# A nanobody against a PadR domain

The target was a PadR N-terminal domain-containing transcription regulator from Lactobacillaceae.

Target sequence: MNTQLKKGLLDICVLAELREKESYGYAIINDLAPLIEISESTLYPILKRLLTKKAITSKSKIHNNRVRKYYQITDIGRQEIDEFVGEWGQVEKIISFIKGDEIDG

Starting nanobody: QVQLVESGGGVVQPGRSLRLSCAASGFLLRDYWLGWYRQAPGKQRELVASINPDGTDTNYADSVKGRFTISRDNSKNTMYLQMNSLKPEDTAVYYCARLEAYPDEFSWYPAYWGQGTQVTVSS

The site had two parts. Target strands carrying S60, I62 and R66 to K69, with N65 in the loop between them, met the nanobody's framework and all three CDRs. Target helices carrying G25, E40, L43, Y44 and L47 met CDR3. Numbering is sequential along each chain and follows no antibody scheme. All structures and binding outcomes were computed, and none was measured.

## The strand face

The first design carried S50N in CDR2, where serine had only grazed target I62 and V67. If this substitution were made, binding would probably be compromised. No reliable pose emerged, so crowding by the larger amide was only a possible explanation.

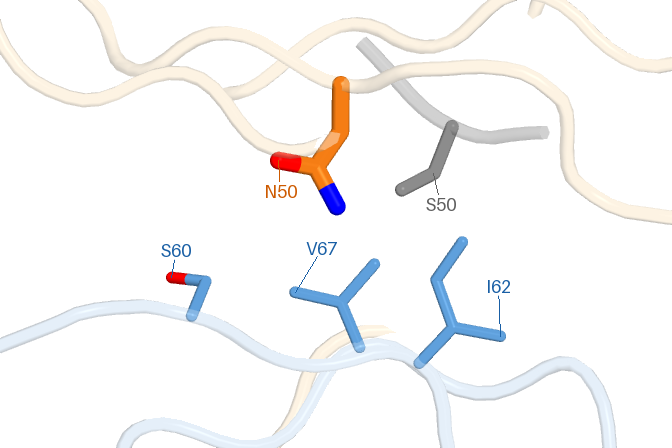
S50N beside target S60, I62 and V67, with the old side chain gray, the new one orange and target residues blue. The close-ups each come from a single predicted structure, whose polar contacts are dashed; only those that persist from model to model count as bonds in the text.

D57Y/W108F, also made from the start, replaced a CDR2 aspartate hydrogen-bonded to target S60 and a CDR3 tryptophan that lay against target V67 and K69, its backbone paired with that of V67. Predicted binding afterward was weaker. The nanobody could not be placed with confidence, and neither substitution could be blamed alone.

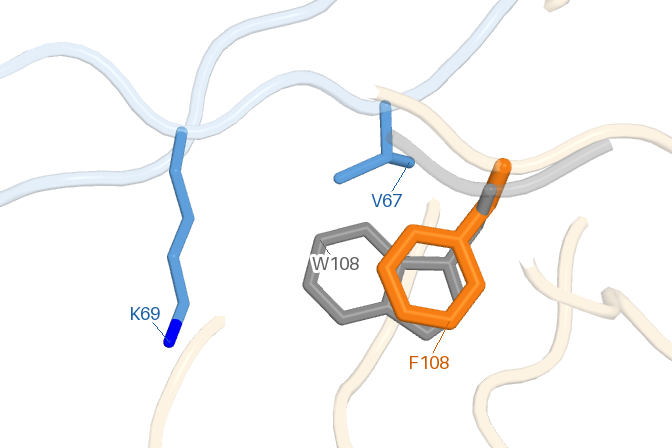
W108F near target V67 and K69, with the variant laid onto the earlier pose.

## CDR3 beside target E40

D104N changed an aspartate that pressed against target E40, bringing like charges together. The computed effect on binding was positive. N104 hydrogen-bonded to E40, suggesting that a neutral amide of similar size had turned repulsion into attraction. This became the best design so far.

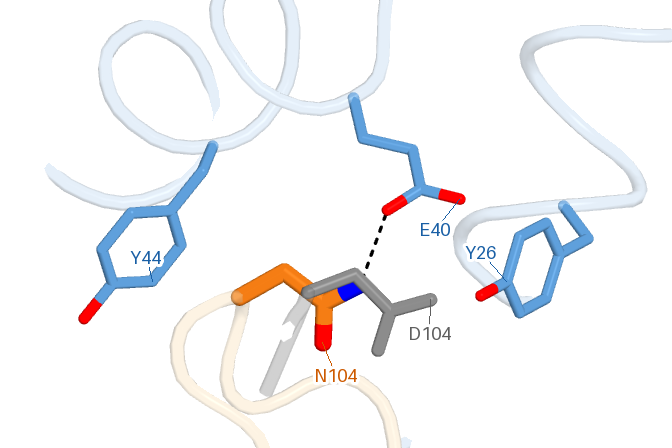
D104N among target Y26, E40 and Y44.

## Around target S60

N59H/P110D altered a CDR2 asparagine resting on target S60 and I62, and a CDR3 proline with no lasting target contact. The variant was predicted to bind far less avidly than the best design so far. It gave no dependable pose to explain the loss.

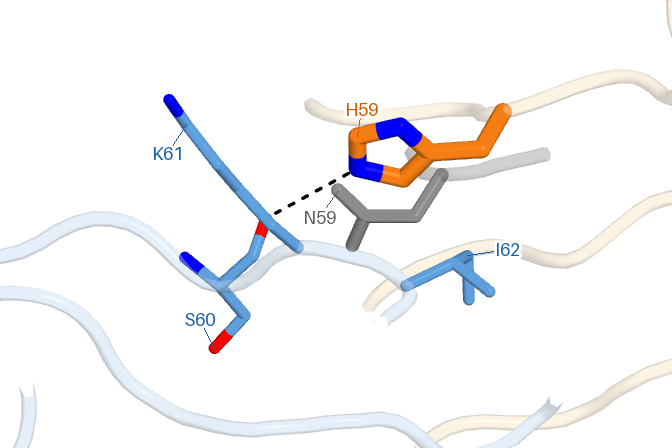
N59H beside target S60, K61 and I62.

Next came N59Y alone, replacing the same asparagine against target S60 and I62. The modelled outcome for binding was a steep decline. Again the pose was uncertain, but here position 59 was responsible, perhaps because a ring could not fit so close to the strand.

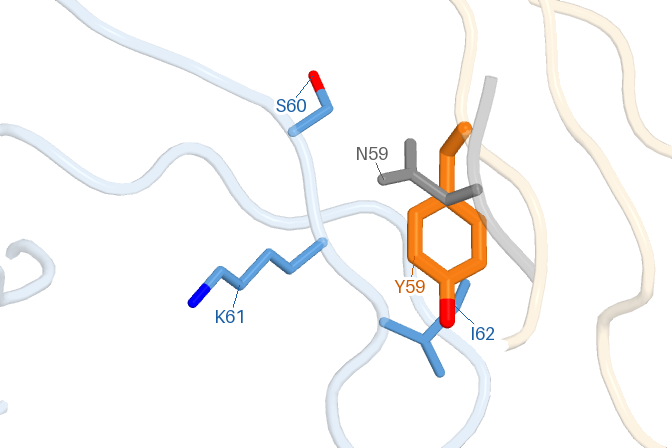
N59Y beside target S60, K61 and I62.

W33T removed a CDR1 indole that lay across target S60 and V67. With this substitution, binding would probably be about unchanged. T33 made no persistent contact, and binder Y102 stopped leaning on target R66, so both packing interactions appeared dispensable. W33 was kept.

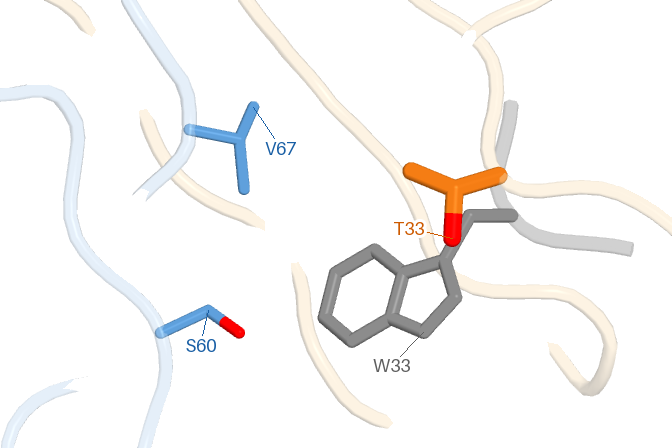
W33T near target S60 and V67.

## Between the helices and the strands

S107G removed a CDR3 side chain that rested on target R68. Computed binding afterward was about the same. Glycine merely brushed target V67, R68 and K69, implying that serine had contributed little. The substitution was not retained.

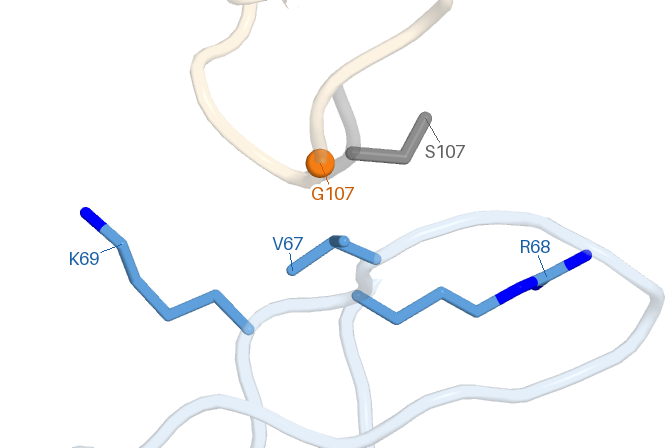
S107G beside target V67, R68 and K69.

Y102D/E105G changed two CDR3 residues that made both hydrogen bonds and packing contacts, Y102 with target R66 and E105 with target Y44. The predicted effect on binding was neutral. D102 found no steady partner and G105 only skimmed target Y44 and K69, while binder Y109 settled against R66, possibly compensating. The pair was set aside.

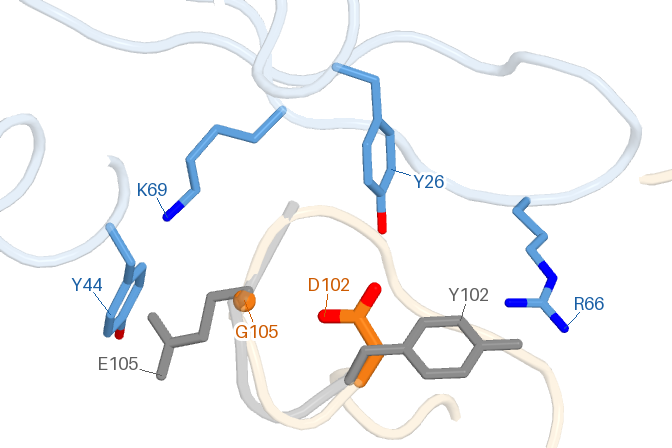
Y102D/E105G with target Y26, Y44, R66 and K69.

F106R replaced a CDR3 ring nestled among target G25, E40, L43 and L47. The variant was expected to bind less avidly than the best design so far. Arginine preserved the backbone hydrogen bond to target K69 but traded the ring's contacts for target Y44, against which binder E105 no longer packed. A charged group probably suited this largely nonpolar pocket poorly.

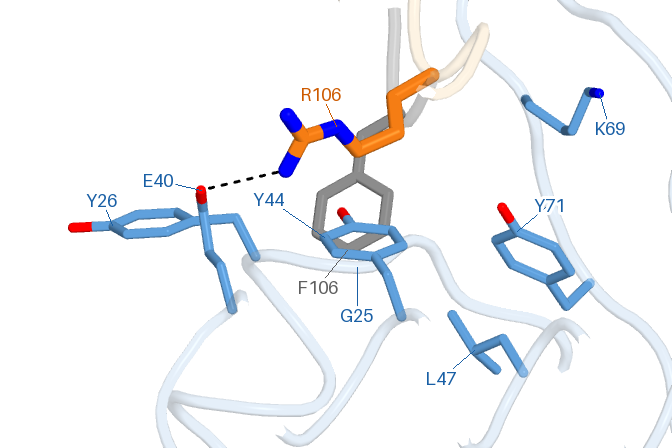
F106R among target G25, Y26, E40, Y44, L47, K69 and Y71.

## Along the strands from target S60 to K69

N59E/S107W changed the asparagine against target S60 and I62 together with the serine against target R68. The computed outcome for binding was a large decline, with no trustworthy pose. The result with N59Y made position 59 a suspect, although the bulky W107 could also have contributed.

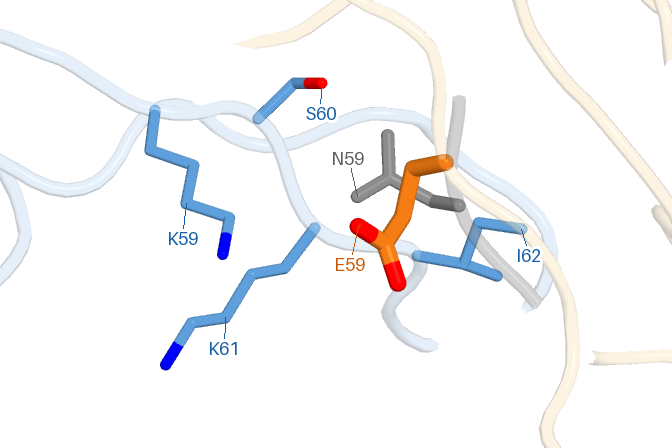
N59E near target K59, S60, K61 and I62.

W33Q again exchanged the tryptophan covering target S60 and V67. If it were made, binding would probably be little affected. Glutamine touched both only lightly, and binder E105 gained a salt bridge to target K69. The indole again seemed nonessential, and D104N remained the only substitution carried forward.

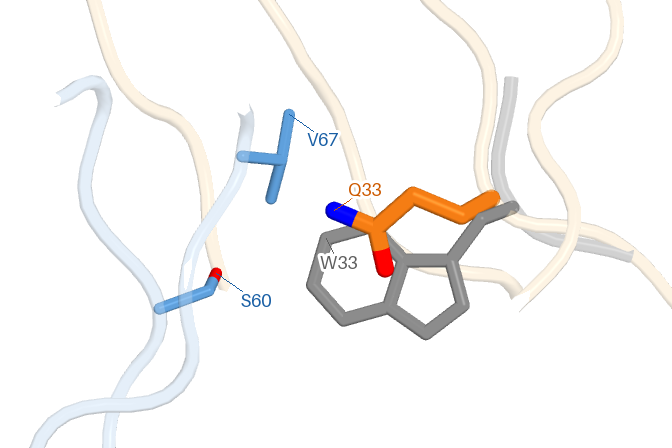
W33Q near target S60 and V67.

S107E/W108Y altered the serine on target R68 and the tryptophan on target V67 and K69. Predicted binding afterward was stronger, and both substitutions were kept. E107 lay against target Y26 and R68 and formed salt bridges with R66 and R68, while Y108 preserved the tryptophan's contacts, including the backbone pairing. Binder Y109 replaced Y102 against R66, and binder N104 reached target Y44. Charge pairing with the arginines was the likeliest explanation, though S107E was never tested alone.

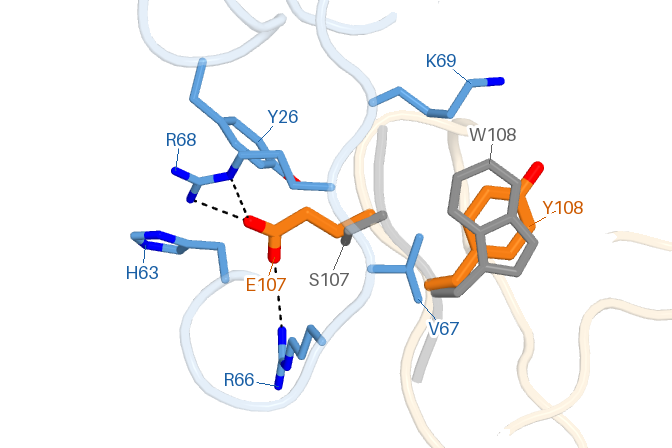
S107E/W108Y with target Y26, H63, R66, V67, R68 and K69.

W33R/Y108W replaced the indole on target S60 and V67 and returned the tyrosine on target V67 and K69 to tryptophan. The modelled effect on binding was neutral, and neither was adopted. R33 touched V67 and hydrogen-bonded to S60, while binder N59 shifted its hydrogen bond to the S60 backbone. W108 made the same contacts as tyrosine, suggesting that either ring could serve.

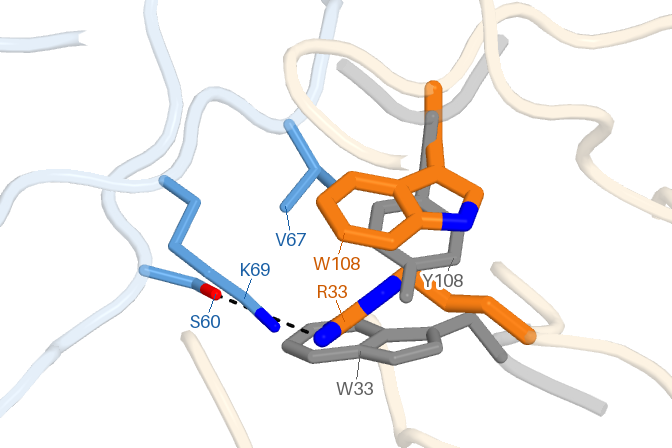
W33R/Y108W with target S60, V67 and K69.

N59F/F106E changed an asparagine that hydrogen-bonded to target S60 and touched I62, and the ring seated among target G25, Y26, E40, L43, Y44 and L47. The variant was predicted to bind far less avidly than the best design so far. No convincing pose was found. Bulk at position 59 and an acid near target E40 were both plausible causes, but they could not be separated.

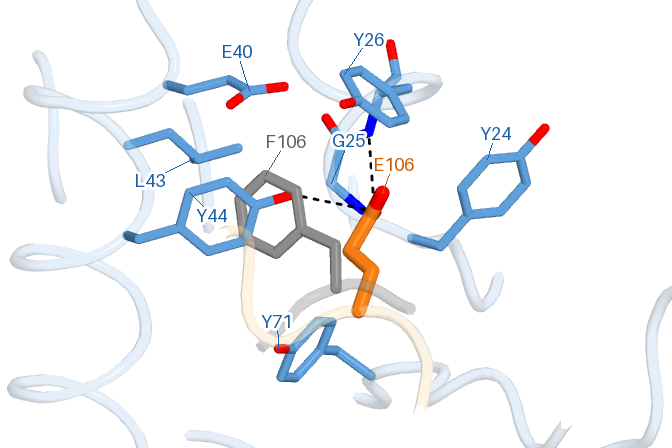
F106E among target Y24, G25, Y26, E40, L43, Y44 and Y71.

## Around target R66

Y102D/Y109G replaced two CDR3 tyrosines: Y102, by then without a steady target contact, and Y109, which leaned on target R66. The predicted outcome for binding was an improvement, and both were carried forward. D102 formed a salt bridge with R66, which G109 scarcely touched. Binder N104 gained a hydrogen bond to target Y26 and left Y44, while binder F106 exchanged target Y44 and L47 for I29. Since D102 had found no partner in the earlier design that retained Y109, removing that ring may have opened access to the arginine.

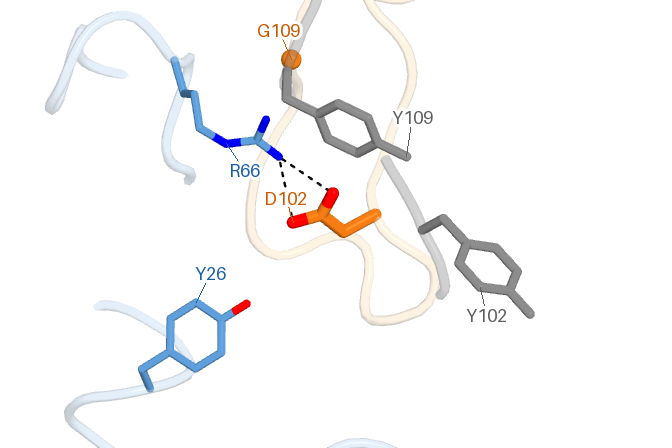
Y102D/Y109G with target Y26 and R66.

G109E put an acid in place of the glycine that grazed target R66. If it were made, binding would probably be compromised. E109 lay against R66 and formed a salt bridge, but binder D102 lost its own, N104 lost its bond to target Y26, and F106 shifted from target I29 to L47. The acids apparently competed for one arginine, and a new hydrogen bond from D102 to Y26 did not seem to compensate. G109 stayed.

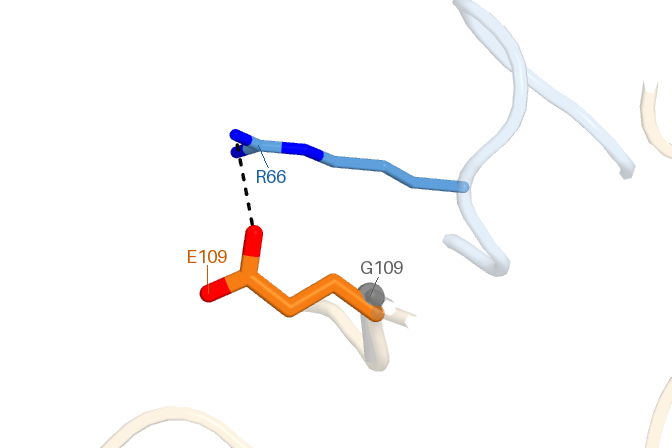
G109E beside target R66.

E105K/G109D changed the glutamate that touched and hydrogen-bonded to target Y44, along with the glycine near target R66. Computed binding afterward was much weaker. K105 had no stable contact, and D109 took over the R66 salt bridge from binder D102. Binder N104 again lost its bond to target Y26, and N59 drew away from target K61. Competition between acids may have been compounded by the charge reversal near a basic strand, since losing the Y44 bond had been tolerated in Y102D/E105G.

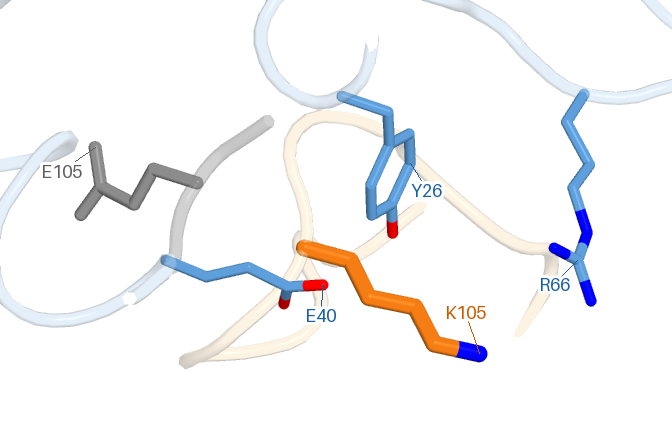
E105K with target Y26, E40 and R66, with the old binder laid onto the new pose.

## The whole interface

The best design overall carried Y102D/D104N/S107E/W108Y/Y109G and was predicted to bind far better than the start, with a confidently modelled interface.

Final sequence: QVQLVESGGGVVQPGRSLRLSCAASGFLLRDYWLGWYRQAPGKQRELVASINPDGTDTNYADSVKGRFTISRDNSKNTMYLQMNSLKPEDTAVYYCARLEADPNEFEYGPAYWGQGTQVTVSS

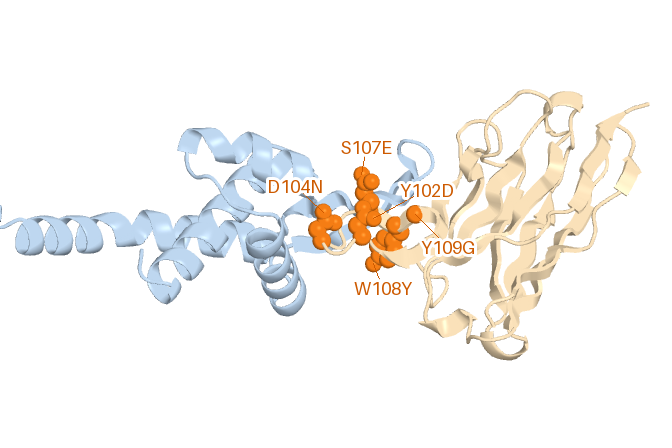
The final complex, with the target pale blue, the binder pale orange and side chains that differ from the start as orange spheres.

The predictions favored a CDR3 that matched the target's local chemistry: acids at 102 and 107 for target R66 and R68, a neutral amide at 104 beside target E40, and phenylalanine at 106 in the helical pocket. They accepted tyrosine or tryptophan at 108, with the backbones of 106 and 108 bonded to target K69 and V67, and preferred glycine to an acid at 109. In CDR2 they favored keeping S50, D57 and especially N59 against the strands, although D57 was never varied alone. Position 33 was permissive. Framework Y37, R45 and L47 held target N65 but went untested.

The features to avoid, by these predictions, were larger side chains at 50 and 59, charge at 106, an acid facing target E40, and possibly lysine at 105. An added salt bridge was no guarantee of a gain, particularly when it took an arginine from an existing partner.